Biochemist: This antibody Fv covers a mostly helical surface of a PRD domain protein from Pelosinus.

Target: MIDTLIKTISLEMPMDLEEMAKFKKLLQMVAINAKQAGLEISEERWLSMGVHLLSAIRRVKKGERLPTVDQFIMDQVSSNMMELSRKILRKIDSEFNDETETVLLALHFETAKNSN

Starting antibody: VH: EVQLVESGGGLVQPGGSLRLSCAASGFNLGVYKMNWVRQAPGKGLEWVGEIWSFLSKETTHYAESVKGRFTISRDDSKNSLYLQMNSLKTEDTAVYYCAREPLYEPGVPDPKLYFAPWGQGTTVTVSS VL: DIVMTQTPLSLSVTPGQPASISCKSSQSFPSLQGLEYFNWVLQKPGQSPQRLIYELSNRDSGVPDRFSGSGSGTDFTLKISRVEAEDVGVYYCMQSLNLLTFGQGTKLEIK

Predicted structure:
């Protein structure tokens, strides 16, 4: 599944070998941690999350930041999904500490938790 | 530039067949869930069917009104989507659009991944 | 399975006045699912449909800030704070959570 996911995403977001290797490791870590958290992630959710994670890798590399999210979005995520998201994002950059990025990734995990 | 172009419409008798095409440019069609949507004269938009991405084994679903008569397929080498319409009825008379489902990324604008523009449509008239 | 019901089906508005369009779904959308799967589409006269609002309340590129979307559960609303001549057309609510279904459309005209 992860190799097929990377191939599919690469058709729209081309990657060199170094970026592909980093992305694959990140997706593997997400799969392990999501399973440990009891999440079942659909194939469609994996595609959206994969695109999001690759974009986050690129934003971190470029030093780009997203606008702050409003309180409605902040209210939609639990502390445990926020922690999961921080763990994932710190694998991109160990000094990463961006609340907006953390919340937006956590929305994927919250949606997966609710859709069972 | 992301673009969808429908073709293959025309006049056909009840019970006849017609094959519509949707050519995609500026993106890889198989990465996305794709839809056919139609609009009868003076009426609203009606979903016809979908085909899922490569990741989801290209699963298809259809509206009850067309199930068993219409078939959606994709040709990767031509980056094109098809709607095979058999056993056509007068109520199938419509403008037919293909449409791309966006790849969702919450709160993050990315024009390439957003819901693609609809084509101009291709007109199917089923009349004796 | 998910039926989207729009009201009103026709709306005639004096330029500069507000407009409001309601969309009710047959299935409740939790806030997260409404955020991801609920859209508004505009079809201007003689044109193909085009996305107006995505993710419940986000304006697509080039959409003026006089347009706003909101809602939760089964009740969703599109508001135009001040209608202009270029706003004429048919507005559809749309969901993509389960298949792709549309409201009946609301035709907006200038008085």
């Amino acid at each position: 599944m992860i190799d097929t996911l990377i191939k599919t995403i690469s058709l729209e977001m081309p990657m060199d070998l170094e970026e592909m290797a980093k992305f694959k490791k990140l997706l593997q870590m997400v799969a392990i941690n999501a399973k440990q958290a009891g999440l079942e992630i659909s194939e469609e959710r994996w595609l959206s999350m994969g695109v999001h994670l690759l974009s986050a890798i690129r934003r971190v590399k470029k030093g780009e930041r997203l606008p702050t999210v409003d309180q409605f979005i902040m209210d939609q995520v639990s502390s445990n999904m926020m922690e999961l998201s921080r763990k994932i994002l710190r694998k991109i950059d160990s000094e990463f500490n961006d609340e907006t990025e953390t919340v937006l990734l956590a929305l994927h995990f919250e949606t997966a938790k609710n859709s069972n | 530039e992301v673009q969808l172009v429908e073709s293959g419409g025309g006049l056909v008798q009840p019970g006849g067949s017609l094959r519509l095409s949707c050519a995609a440019s500026g993106f890889n069609l198989g990465v996305y869930k794709m839809n056919w949507v139609r609009q009868a004269p003076g009426k609203g938009l009606e979903w016809v069917g979908e085909i899922w991405s490569f990741l989801s084994k290209e699963t298809t679903h259809y509206a009850e009104s067309v199930k068993g008569r219409f078939t959606i397929s994709r040709d990767d080498s031509k980056n094109s989507l098809y709607l095979q319409m058999n056993s056509l009825k007068t109520e199938d008379t419509a403008v037919y659009y293909c449409a791309r489902e966006p790849l969702y990324e919450p709160g993050v604008p990315d024009p390439k991944l957003y819901f693609a523009p609809w084509g101009q449509g291709t007109t199917v008239t089923v009349s004796s | 399975d998910i039926v989207m019901t729009q009201t009103p089906l026709s709306l005639s508005v004096t330029p500069g006045q507000p407009a409001s369009i309601s969309c009710k779904s047959s299935q409740s959308f939790p806030s997260l699912q409404g955020l991801e799967y609920f859209n508004w589409v505009l079809q201007k006269p003689g044109q193909s449909p085009q996305r107006l609002i995505y993710e419940l309340s986000n304006r697509d590129s080039g959409v003026p800030d006089r347009f706003s979307g909101s809602g939760s559960g089964t009740d969703f609303t599109l508001k135009i704070s001040r209608v202009e001549a270029e706003d004429v057309g048919v507005y559809y609510c749309m969901q993509s959570l389960n298949l792709l279904t549309f409201g009946q459309g609301t035709k907006l005209e200038i008085k």

Structural biologist: All structures here are computed, so every effect on binding is a prediction, not a measurement. H: and L: mark the heavy and light chains, each numbered sequentially; unprefixed residues are the target's.

Biochemist: With H:phenylalanine 27 to histidine and L:serine 31 to methionine, is binding tightened or loosened?

Structural biologist: Greatly loosened, by the look of the prediction. Originally H:Phe27 grazes Glu12 and L:Ser31 rests against Phe72. The variant has no reliable pose, so contacts cannot explain the loss.

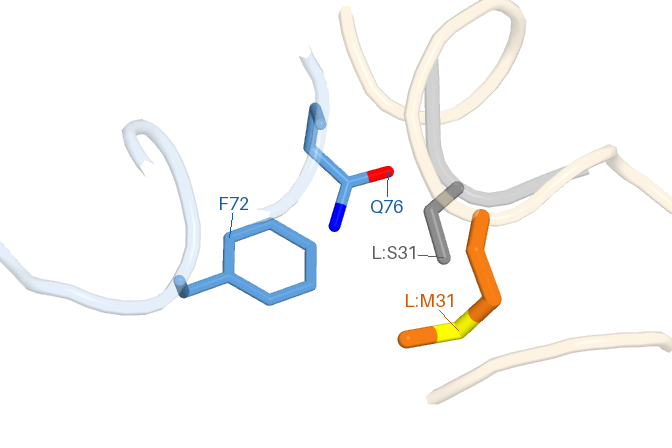
L:serine 31 to methionine near Phe72 and Gln76, overlaid on the earlier pose, with the old side chain gray, the new orange and target residues blue. These views use one predicted model apiece and draw its polar contacts as dashes; the text counts only contacts that most of the models share.

Biochemist: Is the effect of H:valine 31 to histidine with H:phenylalanine 54 to leucine positive, negative, or null?

Structural biologist: Strongly negative for predicted affinity. Both original residues lie against Leu11, and H:Val31 also meets Thr8 and Glu12. That nonpolar packing may be disrupted, but the variant cannot be placed confidently.

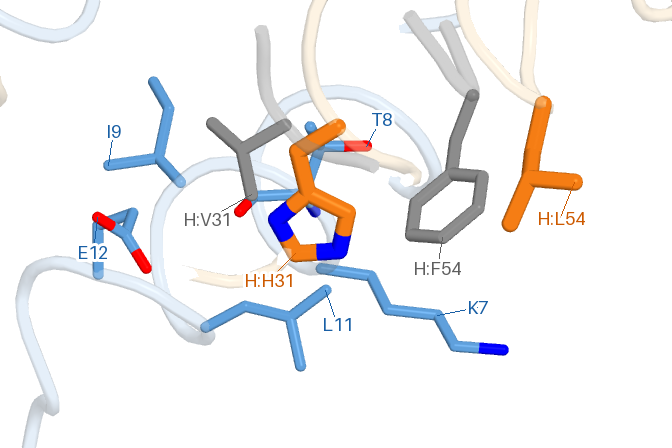
H:valine 31 to histidine and H:phenylalanine 54 to leucine, overlaid near Thr8, Leu11 and Glu12.

Biochemist: Is H:glutamate 105 to serine predicted to strengthen or weaken binding?

Structural biologist: Predicted to strengthen it. In CDR-H3, glutamate presses against His52 and forms a salt bridge with Arg59; serine only brushes Ser48, His52 and His108. Perhaps burying the charge costs more than the bridge repays. This becomes the working design.

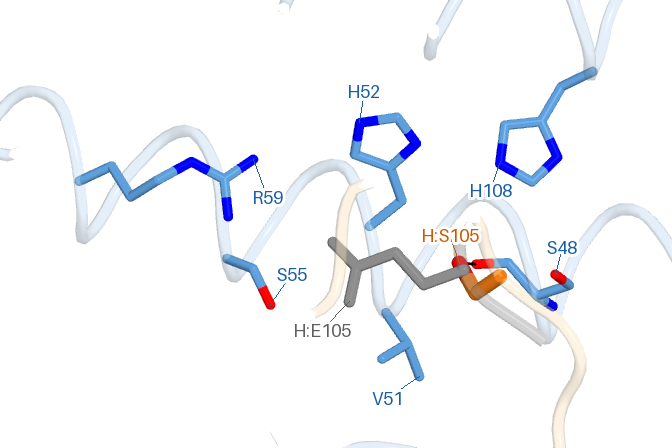
H:glutamate 105 to serine among Ser48, His52, Arg59 and His108.

Biochemist: Does binding get worse or better on adding H:serine 56 to histidine?

Structural biologist: Worse, the prediction says. The CDR-H2 serine skims Glu43 and Glu44, while histidine packs against both and hydrogen-bonds to their backbone. H:Phe54 gains Thr8, but H:Leu55 loses Glu43. The contacts do not clearly explain the decline.

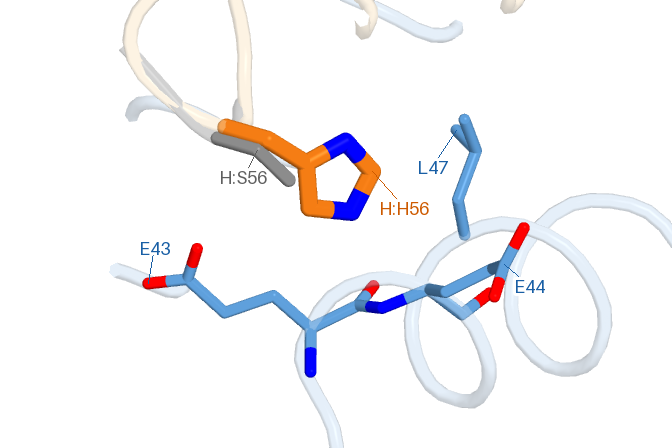
H:serine 56 to histidine beside Glu43 and Glu44.

Biochemist: True or false: H:valine 31 to isoleucine makes a weaker binder.

Structural biologist: True, it is predicted to be weaker. Either residue at this CDR-H1 position contacts Thr8, Leu11 and Glu12. The extra carbon finds no new partner and may crowd the site.

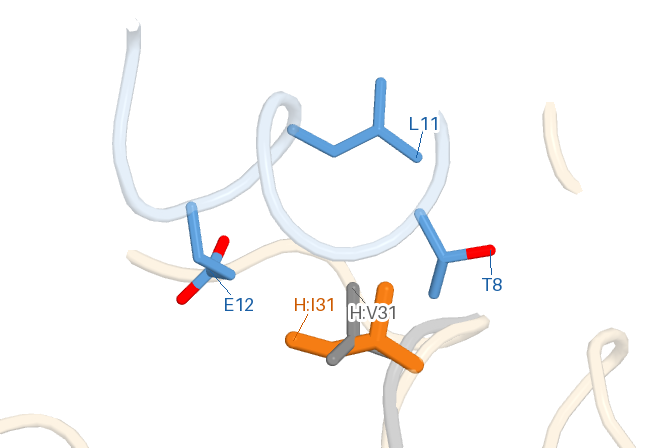
H:valine 31 to isoleucine beside Thr8, Leu11 and Glu12.

Biochemist: Does binding rise after H:phenylalanine 27 to histidine and H:valine 31 to leucine?

Structural biologist: No, predicted binding falls steeply. Histidine grazes Glu12 as phenylalanine does, but leucine trades Leu11 for Ile9 and Leu47. Despite gains elsewhere, including a salt bridge from H:Lys112 to Glu12, H:Tyr32 loses Glu12 and H:Phe54 loses Leu11, suggesting an unsettled patch.

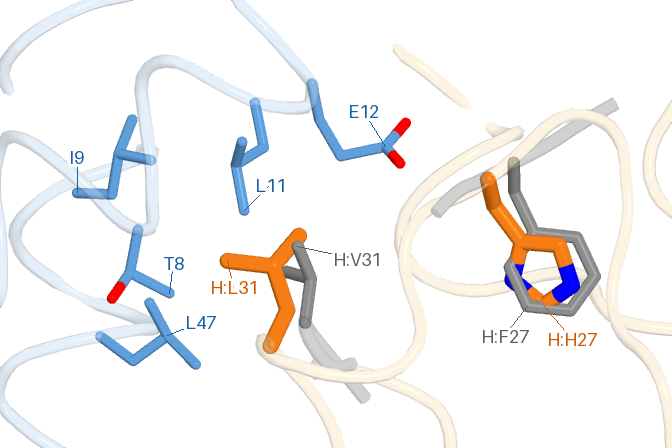
H:valine 31 to leucine and H:phenylalanine 27 to histidine near Ile9, Leu11, Glu12 and Leu47.

Biochemist: Do H:phenylalanine 27 to lysine, H:tyrosine 104 to glutamine and H:glycine 107 to glutamine tighten or loosen binding?

Structural biologist: They loosen it sharply in the model, leaving no dependable pose. Beforehand, H:Phe27 brushes Glu12, while H:Tyr104 and H:Gly107 hydrogen-bond through their backbones to Ser48 and Arg59, respectively. Replacing glycine could distort the loop, but no change is isolated.

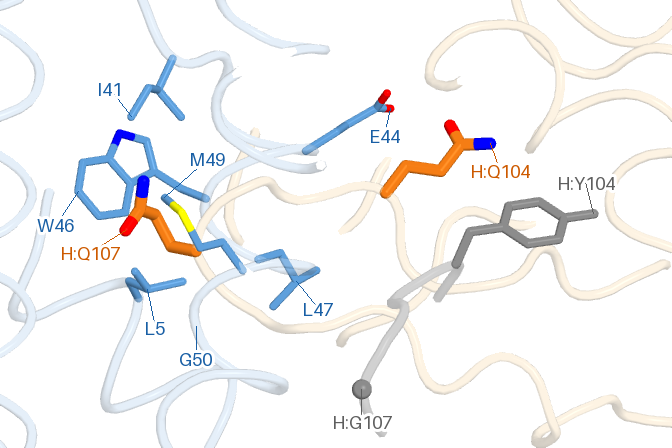
H:glycine 107 to glutamine and H:tyrosine 104 to glutamine, overlaid near Glu44, Trp46 and Leu47.

Biochemist: What is the effect on affinity of H:tyrosine 32 to glutamine with L:tyrosine 37 to glutamate?

Structural biologist: Very negative, as computed. H:Tyr32 packs against and hydrogen-bonds to Glu12, and L:Tyr37 lightly touches Arg45. Neither replacement keeps a steady contact, although glutamate's charge complements arginine's.

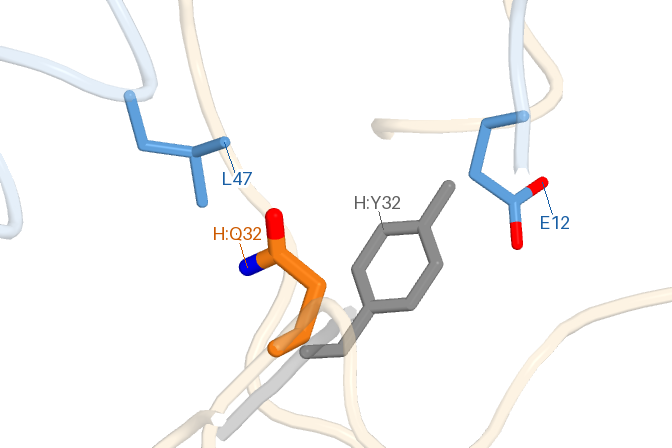
H:tyrosine 32 to glutamine near Glu12 and Leu47.

Biochemist: Should H:asparagine 28 to proline, H:tyrosine 32 to threonine and H:tyrosine 104 to phenylalanine strengthen or weaken binding?

Structural biologist: They are predicted to weaken it greatly. Proline, which lacks a backbone NH, keeps Leu11 but loses the backbone hydrogen bond to Glu12. Threonine also lets go of Glu12, while phenylalanine preserves the bond to Ser48. H:Arg100 and H:Tyr114 pick up Glu12, apparently without compensating.

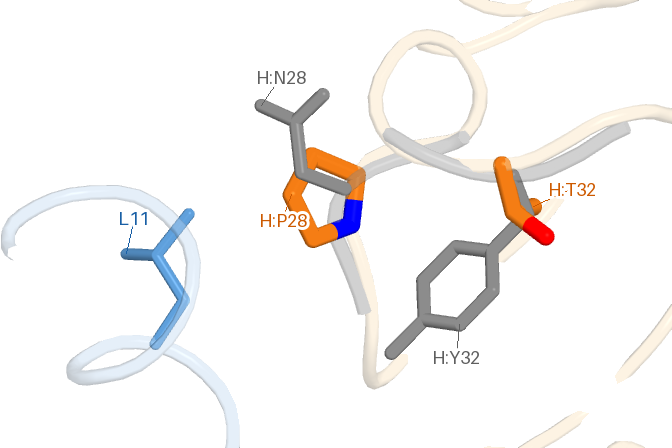
H:asparagine 28 to proline and H:tyrosine 32 to threonine near Leu11, with the old binder overlaid.

Biochemist: Is binding worse or better with H:phenylalanine 54 to tyrosine, H:proline 109 to alanine and L:serine 31 to asparagine?

Structural biologist: Most likely neither; predicted binding is about level. Tyrosine gives up Leu11 and skims Lys7 and Thr8. The other two positions remain marginal contacts, while H:Tyr104 gains packing against Ser48 and His108, possibly offsetting the loss. The working design stays.

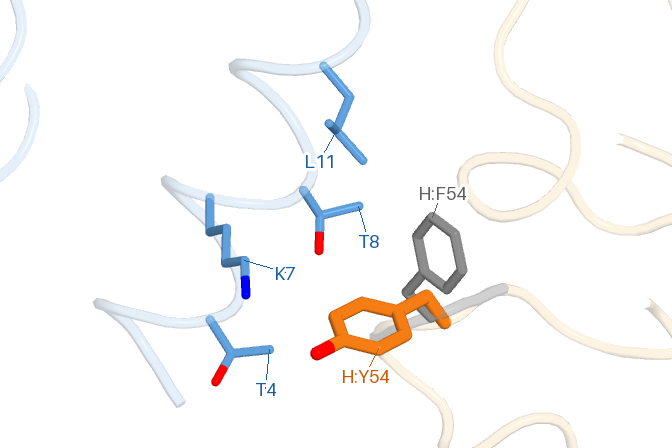
H:phenylalanine 54 to tyrosine near Lys7, Thr8 and Leu11.

Biochemist: True or false: H:asparagine 28 to tryptophan, H:lysine 33 to serine and H:proline 109 to aspartate weaken binding.

Structural biologist: True, it is expected to be much weaker. H:Asn28 contacts Leu11 and Glu12, H:Pro109 brushes Arg59, and H:Lys33 makes a salt bridge to Glu44 that serine cannot. Without a trustworthy new pose, the cause remains open.

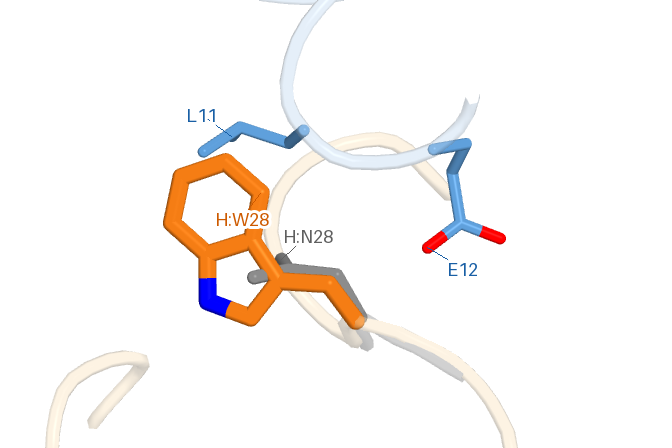
H:asparagine 28 to tryptophan, overlaid beside Leu11 and Glu12.

Biochemist: Does binding rise after H:glycine 30 to serine and H:leucine 55 to glycine?

Structural biologist: Yes, predicted binding rises. Serine adds a light touch on Leu11. Leucine's packing against Thr4, Leu5, Glu43 and Leu47 dwindles to a brush with Thr4, but H:Trp52 settles against Glu43 and Glu44, and H:Phe54 moves from Leu11 to Thr4. Glycine may let CDR-H2 reseat, though either change could be responsible. Both join the working design.

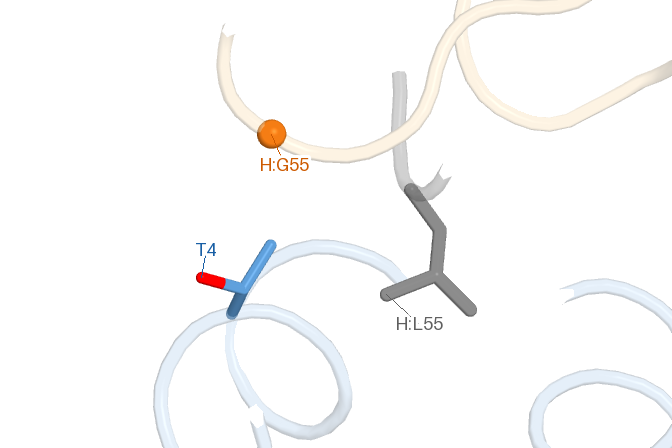
H:leucine 55 to glycine near Thr4, with the old binder overlaid.

Biochemist: With H:valine 31 to glutamine, is binding tightened or loosened?

Structural biologist: Much loosened in the prediction, with no credible pose. A longer, polar side chain probably suits valine's place against Thr8, Leu11 and Glu12 poorly.

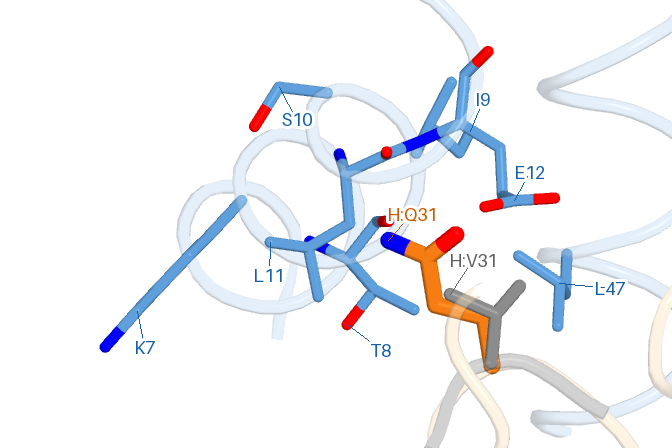
H:valine 31 to glutamine, overlaid near Thr8, Leu11 and Glu12.

Biochemist: Are H:tryptophan 52 to tyrosine, H:leucine 103 to tryptophan and L:glutamate 36 to serine together positive, negative, or null?

Structural biologist: Heavily negative for modelled affinity. H:Trp103 keeps Leu47 and adds Ile9, Glu12 and Val51. However, H:Tyr52 loses Glu43 and scarcely reaches Glu44, and L:Ser36 forfeits the salt bridge to Arg45. Those losses may outweigh the added packing.

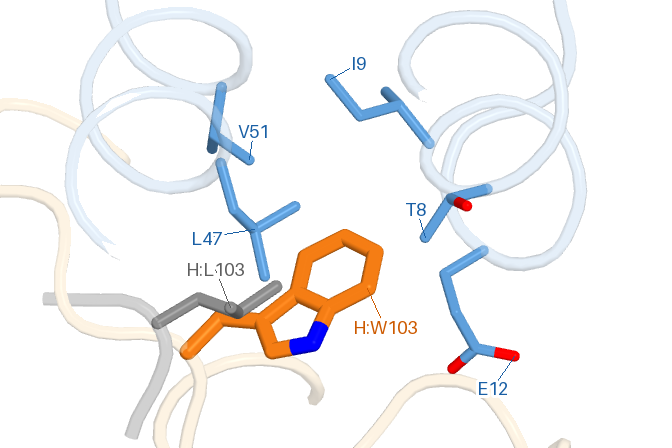
H:leucine 103 to tryptophan among Ile9, Glu12, Leu47 and Val51.

Biochemist: Are H:phenylalanine 27 to glutamine and H:serine 105 to asparagine predicted to strengthen or weaken binding?

Structural biologist: Predicted to weaken it. H:Gln27 still grazes Glu12. In the current working design, H:Ser105 hydrogen-bonds to His52, His108 and the backbone of Ser48, whereas asparagine merely skims Ser48. Losing that network plausibly contributes.

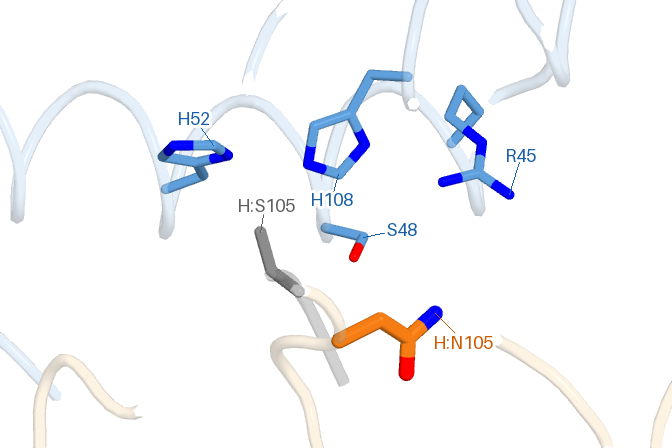
H:serine 105 to asparagine near Ser48, His52 and His108.

Biochemist: Does binding get worse or better with H:asparagine 28 to glutamine, H:proline 106 to isoleucine and H:proline 109 to threonine?

Structural biologist: Better, by the prediction. Threonine hydrogen-bonds to Arg59, which H:Pro109 only brushes. Isoleucine retains the packing against Leu104 and Leu107 and the backbone bond to His52. Glutamine keeps the Leu11 packing and backbone bond to Glu12, shedding asparagine's other hydrogen bonds. Nearby, H:Tyr104 trades Ser48 for His108, and H:Ser105 loses its bond to His108. The Arg59 bond may help, but the changes cannot be separated. All are kept.

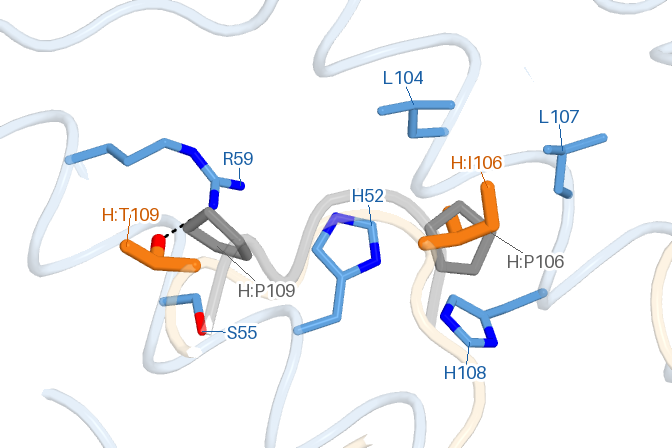
H:proline 106 to isoleucine and H:proline 109 to threonine near His52, Arg59, Leu104 and Leu107.

Biochemist: Which design ranks highest overall?

Structural biologist: That one, predicted to bind far better than the start. It carries H:Gln28, H:Ser30, H:Gly55, H:Ser105, H:Ile106 and H:Thr109.

Its sequence: VH: EVQLVESGGGLVQPGGSLRLSCAASGFQLSVYKMNWVRQAPGKGLEWVGEIWSFGSKETTHYAESVKGRFTISRDDSKNSLYLQMNSLKTEDTAVYYCAREPLYSIGVTDPKLYFAPWGQGTTVTVSS VL: DIVMTQTPLSLSVTPGQPASISCKSSQSFPSLQGLEYFNWVLQKPGQSPQRLIYELSNRDSGVPDRFSGSGSGTDFTLKISRVEAEDVGVYYCMQSLNLLTFGQGTKLEIK

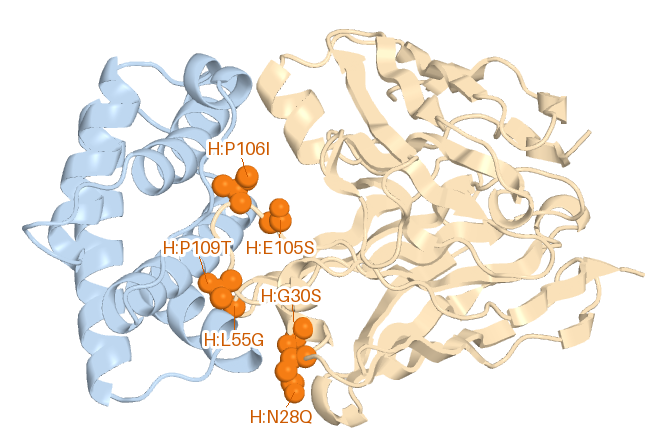
The final complex, target pale blue and binder pale orange, with changed side chains as orange spheres.

Biochemist: What does this target want from a binder?

Structural biologist: Around Thr8, Leu11 and Glu12, the predictions favor compact, nonpolar H:Val31 beside the ring and hydroxyl of H:Tyr32. Along the charged helix they favor complementary partners: H:Lys57 for Glu43, H:Lys33 for Glu44 and L:Glu36 for Arg45, with aromatic packing from H:Trp52 and H:Phe54. In CDR-H3, they favor small, neutral H:Ser105 and hydrogen bonds to Arg59 from H:Gly107 and H:Thr109. Hydrophobic H:Leu103 covers Leu47, while H:Ile106 and L:Leu32 meet Leu107.

They disfavor enlarging H:Val31, putting histidine in place of H:Ser56, or restoring H:Glu105. Variants replacing H:Phe27, H:Tyr32, H:Lys33 or L:Glu36 also fare poorly, though always alongside other changes. Extra contacts alone do not ensure better predicted binding.